The target is a DUF600 domain-containing protein from Oceanospirillales, possibly a single domain of it: MNYSKDELMQCICESMADSLPSNWQSAYMQASISGNELDANFRYTDSETETEKPFQPDNCIAPMNAAKELQALMKAEGNTWNTVTVRITSDGKFEVFTQ

The starting design is an 85-residue minibinder: SAEEEEKTPPEPRFIVHLELDIDGELRPHRLVIDKYKRSIVLRIIDENGNVVSRLPLPRDAKSAVIKAPVSEDGEKFRLLPVKLQ

Co-folded model of the target and the binder:
Amino acid sequence: MNYSKDELMQCICESMADSLPSNWQSAYMQASISGNELDANFRYTDSETETEKPFQPDNCIAPMNAAKELQALMKAEGNTWNTVTVRITSDGKFEVFTQ
Amino acid sequence: SAEEEEKTPPEPRFIVHLELDIDGELRPHRLVIDKYKRSIVLRIIDENGNVVSRLPLPRDAKSAVIKAPVSEDGEKFRLLPVKLQ
């Protein structure tokens, strides 16, 4: 089954939000997709210390696969990238940056 | 062999960046997940490319717990749970 861009973004955002510690203010996944390798870094900003720390979603595979599918959809629309950053904030907003 | 990947392309390799607390100092590592036809292999790789932990699993495993080092001498570990599906 093919998922829409919105569904893929929801998967990525929910995978992060479901696994974050209680005192977070922002978080991001930075994923690089090249050949047959999916490479991701997950980090969050602690709301009390304002320092950036690593975290691991309970399921890292789901958001990384969603990013790979997003790459394929966007490539079909003429937008080619190898790296995506999906950032969420605790107020429920998200941003997407590609490179 | 690399020449046979076109007949049955393997699943992608998943690489997750880790920062492990090694005797009080955060050091970059990588969690590498390889899914083969009949098995899954988890590896933790240190910043020099050395495999410091390895856990083979049946292909249908839904989750695992791999030991992640927390000391320079490699004698202390913490448990790292990993969801695979």

The target's site includes a strand from Glu37 to Arg43, a helical face bearing Cys60, Ile61, Met64 and Asn65, and nearby Asn36, Pro54, Gln56, Asp58 and Asn59. All structures and outcomes here are computed, not measured. Each variant is built on, and compared with, the best design so far, called the reference.

If we put asparagine in place of the binder's Leu80 and threonine in place of Leu84, do we lose predicted affinity? Yes, it falls. Asn80, on the sixth strand, reaches the target's Asp58, but loop position 84 loses its faint touch on Ile61, and binder Gln85 loses its hydrogen bond to Asn59. Either swap could be responsible.

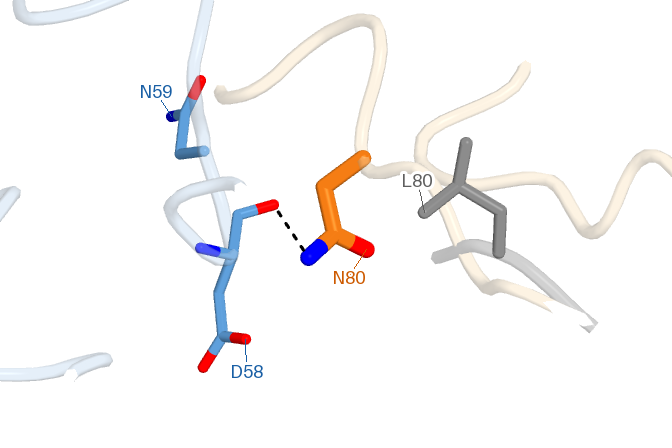
Asparagine for Leu80 near Asp58 and Asn59, with the old binder laid onto the new pose, the old side chain gray, the new one orange and target residues blue. In every panel, a dashed line is a polar contact in that particular model; only those that persist from model to model count as bonds in the text.

Does aspartate in place of Val16, on the binder's first strand, improve or spoil predicted binding? It spoils it badly. Valine nestles against the target's Phe42, Cys60 and Met64, while aspartate keeps only Cys60. Burying a charge in this greasy patch is probably costly.

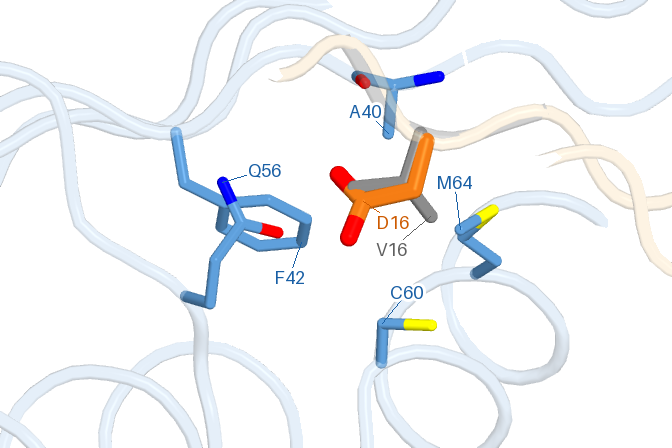
Aspartate for Val16, with the target's Phe42, Cys60 and Met64.

With asparagine in place of the binder's His17, which way does modelled binding move? Neither way. Both residues hydrogen-bond to the target's Asp39, pair backbones with Ala40 and touch Asn41, so a smaller polar side chain seems sufficient.

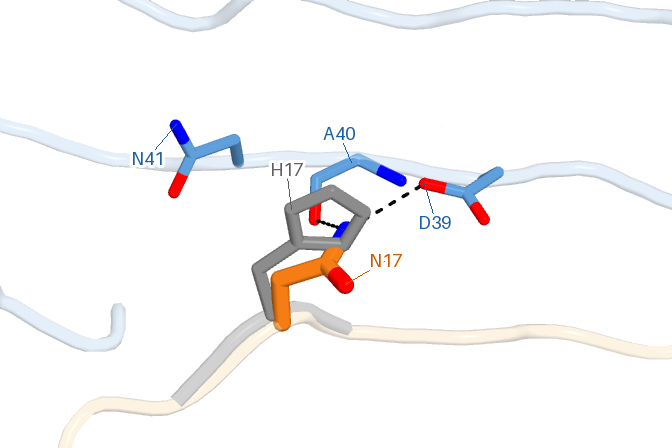
Asparagine for His17, with the target's Asp39, Ala40 and Asn41.

Judge asparagine in place of Lys83, on the binder's sixth strand: does predicted binding drop? No, it holds steady. Contact with the target's Asn59 survives, while the backbone pairing with Asp58 and binder Gln85's bond to Asn59 disappear. These bonds appear dispensable here.

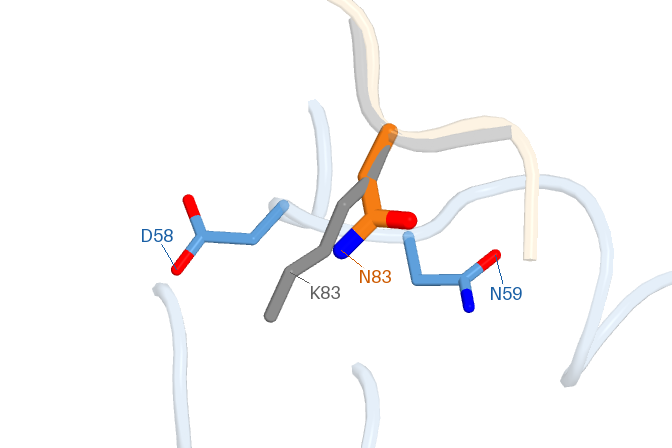
Asparagine for Lys83, with the target's Asp58 and Asn59.

If isoleucine takes the place of the binder's Val41, do we lose expected affinity? No, it is kept. Neither side chain on this third strand makes lasting contact with the target. Binder Leu84 settles against the target's Ile61, without evident benefit.

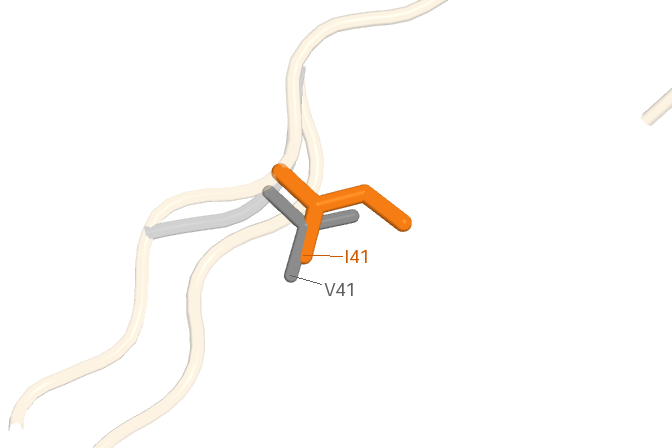
Isoleucine for Val41, with no target residue close enough to draw.

Does glutamate in place of the binder's Ile15 help or harm computed binding? It harms it greatly. The backbone still pairs with the target's Leu38 and Ala40, but the side chain now sets a negative charge beside Glu37 and Asp39. Repulsion is the likely cause.

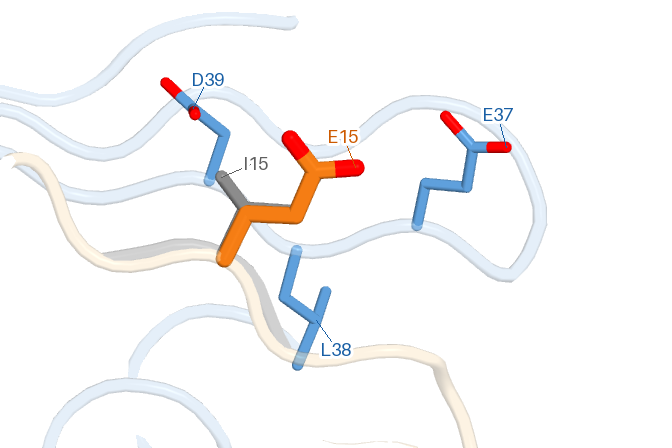
Glutamate for Ile15, with the target's Glu37, Leu38 and Asp39.

With asparagine in place of the binder's Arg13 and valine in place of Ile15, in which direction does predicted binding go? It stays about level. Both positions retain their backbone bonds to the target's Asn36, Leu38 and Ala40, and still lie against Glu37 and Asp39, though a few neighboring contacts lapse. Strand pairing seems to matter more than these particular side chains, and valine adds no charge.

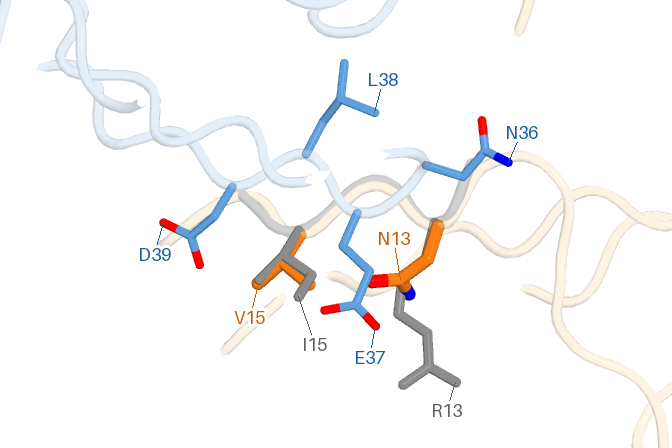
Asparagine for Arg13 and valine for Ile15, with the target's Asn36 through Asp39.

Consider glutamate in place of both Leu79 and Lys83 on the binder's sixth strand: does modelled binding drop? No, it climbs, and this variant becomes the reference. Position 79 has no lasting target contact before or after. Glu83 keeps lysine's contacts with the target's Asp58 and Asn59, while bringing a like charge near Asp58. The contacts do not explain the gain, and neither swap can be credited alone.

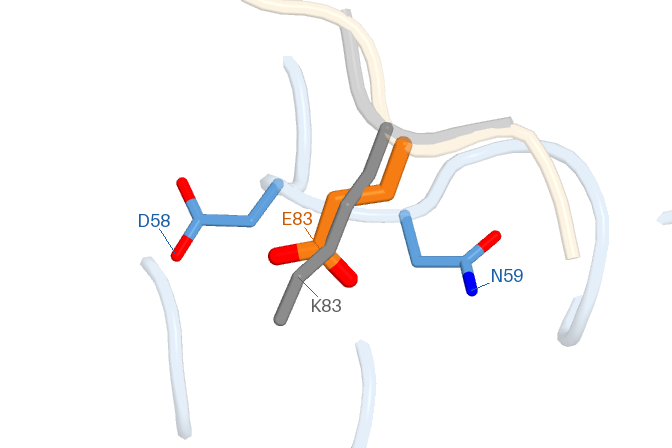
Glutamate for Lys83, with the target's Asp58 and Asn59.

If we put asparagine in place of the binder's Val16 and glutamine in place of Glu83, do we lose predicted affinity? Yes, it declines. Gln83 keeps its contacts and removes the like charge. Asn16 touches the target's Phe42 and Cys60 and hydrogen-bonds to Gln56, but loses Met64, as aspartate did. Polarity at 16 is the likelier culprit, although the swaps are not separated.

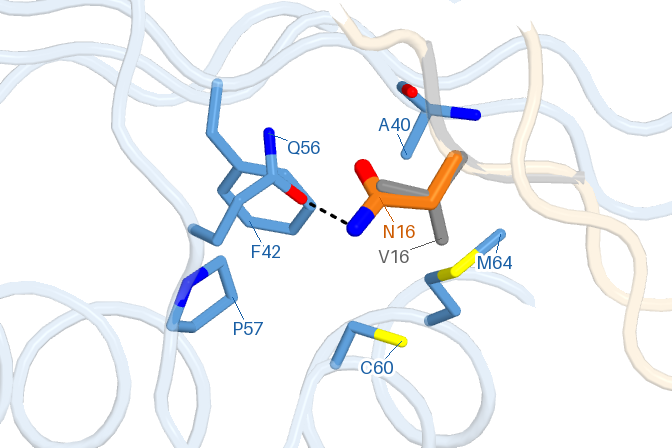
Asparagine for Val16, with the target's Phe42, Gln56, Cys60 and Met64.

Does tyrosine in place of the binder's Leu18 improve or spoil expected binding? It seems to do neither. Both side chains rest on the target's Gln56, and a new bond from binder His17's backbone to Gln56 brings no clear advantage.

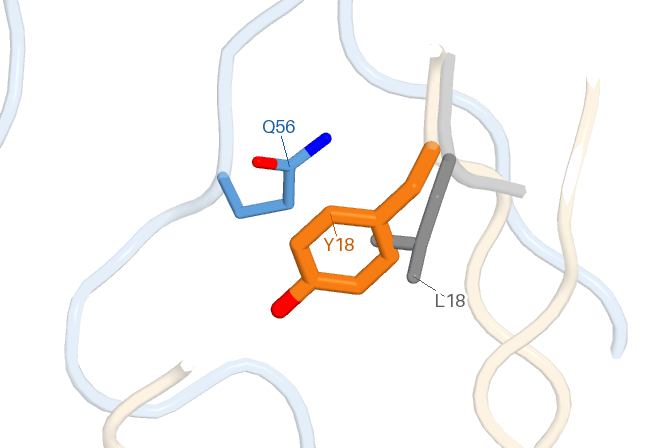
Tyrosine for Leu18, with the target's Gln56.

With asparagine in place of the binder's Pro12 and proline in place of Arg13, which way does computed binding move? Steeply downward. The binder adopts a different pose. Position 12 leaves the target's Asn36 and Leu38, and Pro13 only grazes Asn36, where arginine paired backbones with both. Proline lacks a backbone NH and plausibly breaks the pairing, though Asn12 may contribute.

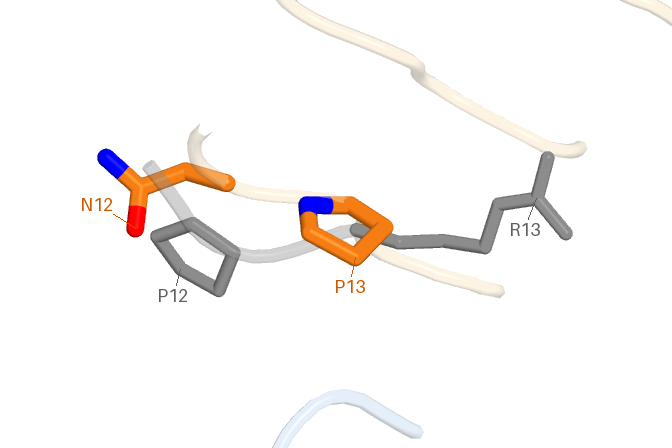
Asparagine for Pro12 and proline for Arg13, with the old binder laid onto the new pose and no target residue close enough to draw.

Judge phenylalanine in place of the binder's Glu19: does predicted binding drop? No, it is about unchanged. The salt bridge to the target's Arg43 goes, while contact with Pro54 remains. Either the bridge contributes little or the ring compensates.

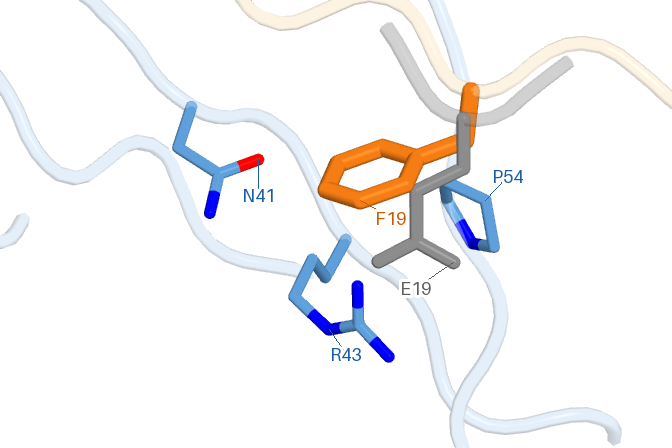
Phenylalanine for Glu19, with the target's Asn41, Arg43 and Pro54.

If leucine replaces the binder's Ala68 and isoleucine replaces Val82, do we lose modelled affinity? No, it is maintained. Position 68, on the fifth strand, stays out of steady contact, and position 82 still only brushes the target's Asp58. The added bulk apparently finds little to grip.

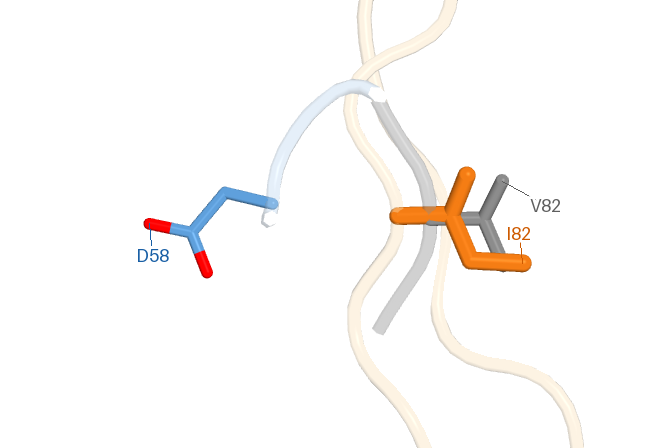
Isoleucine for Val82, with the target's Asp58.

Does lysine in place of the binder's Pro12 improve or spoil predicted binding? It improves it, and this variant becomes the reference. Lysine gives up proline's contact with the target's Asn36, keeps Leu38 and gains a hydrogen bond to Asn65. Its long side chain probably helps by linking the target's strand and helix.

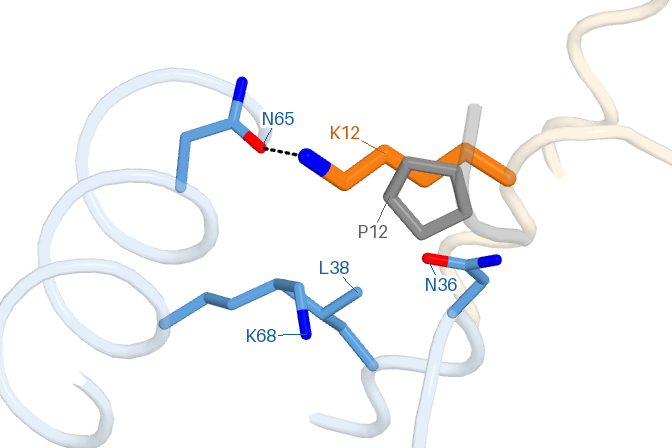
Lysine for Pro12, with the target's Asn36, Leu38, Asn65 and Lys68.

With alanine in place of the binder's Glu11 and isoleucine in place of Phe14, what is the direction of expected binding? Sharply down. Ala11 preserves the backbone bond to the target's Asn36. Phenylalanine spans Leu38, Ile61, Met64 and Asn65, whereas isoleucine reaches only Ile61 and Met64, and binder Val16 also loses Met64. The missing ring is the probable cause, though it is not tested alone.

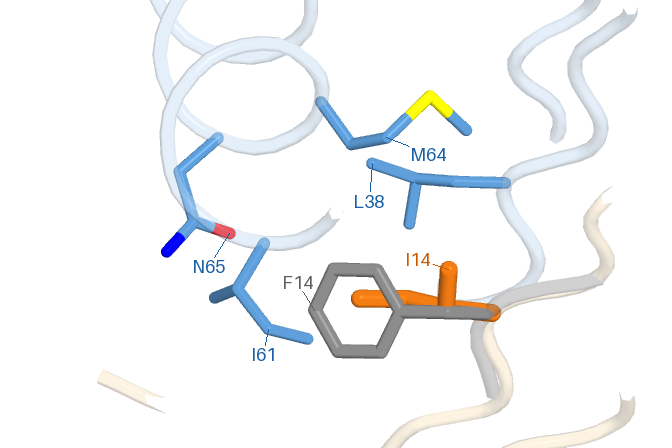
Isoleucine for Phe14, with the target's Leu38, Ile61, Met64 and Asn65.

Take threonine in place of the binder's Glu83: does computed binding drop? No, it holds. Threonine hydrogen-bonds to the backbone of the target's Asp58, replacing the backbone-to-backbone bond, and still touches Asn59. A negative charge at 83 therefore seems unnecessary.

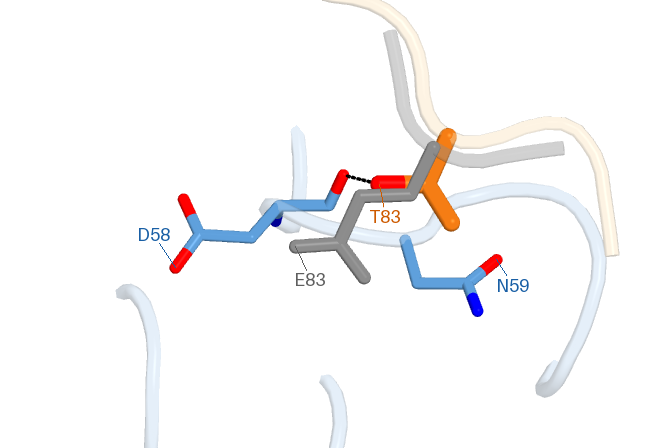
Threonine for Glu83, with the target's Asp58 and Asn59.

The best design carries Lys12, Glu79 and Glu83. It is predicted to bind far better than the start, with a confidently modelled interface, and its sequence is: SAEEEEKTPPEKRFIVHLELDIDGELRPHRLVIDKYKRSIVLRIIDENGNVVSRLPLPRDAKSAVIKAPVSEDGEKFRELPVELQ

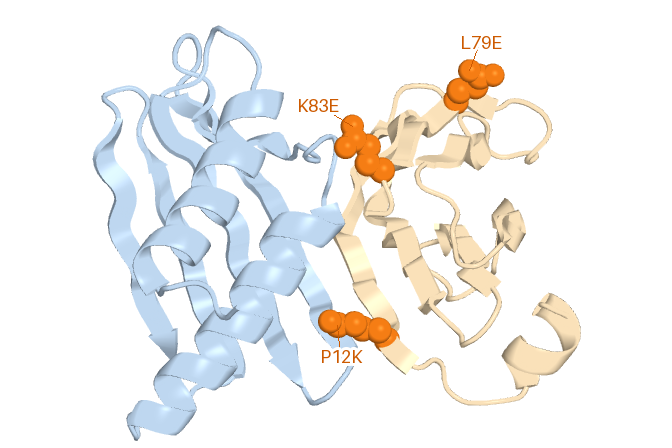
The final complex, with the target pale blue, the binder pale orange and the side chains that differ from the start as orange spheres.

The predictions favor a binder strand whose positions 13, 15 and 17 pair backbones with the target's Asn36, Leu38 and Ala40. Between them, a large aromatic at 14 and a small hydrophobic residue at 16 cover the target's Leu38, Phe42, Cys60, Ile61 and Met64, while lysine at 12 reaches Asn65. Position 15 suits an uncharged, branched side chain, and 17 a hydrogen-bonding partner for Asp39. Binder positions 18, 19 and 83 tolerate variety, and the gain from the glutamates at 79 and 83 remains unexplained. The clearest things to avoid are acidic residues at 15 or 16. Evidence from paired swaps also argues against proline at 13, a smaller side chain at 14, asparagine at 16, and replacing both Leu80 and Leu84 with polar residues.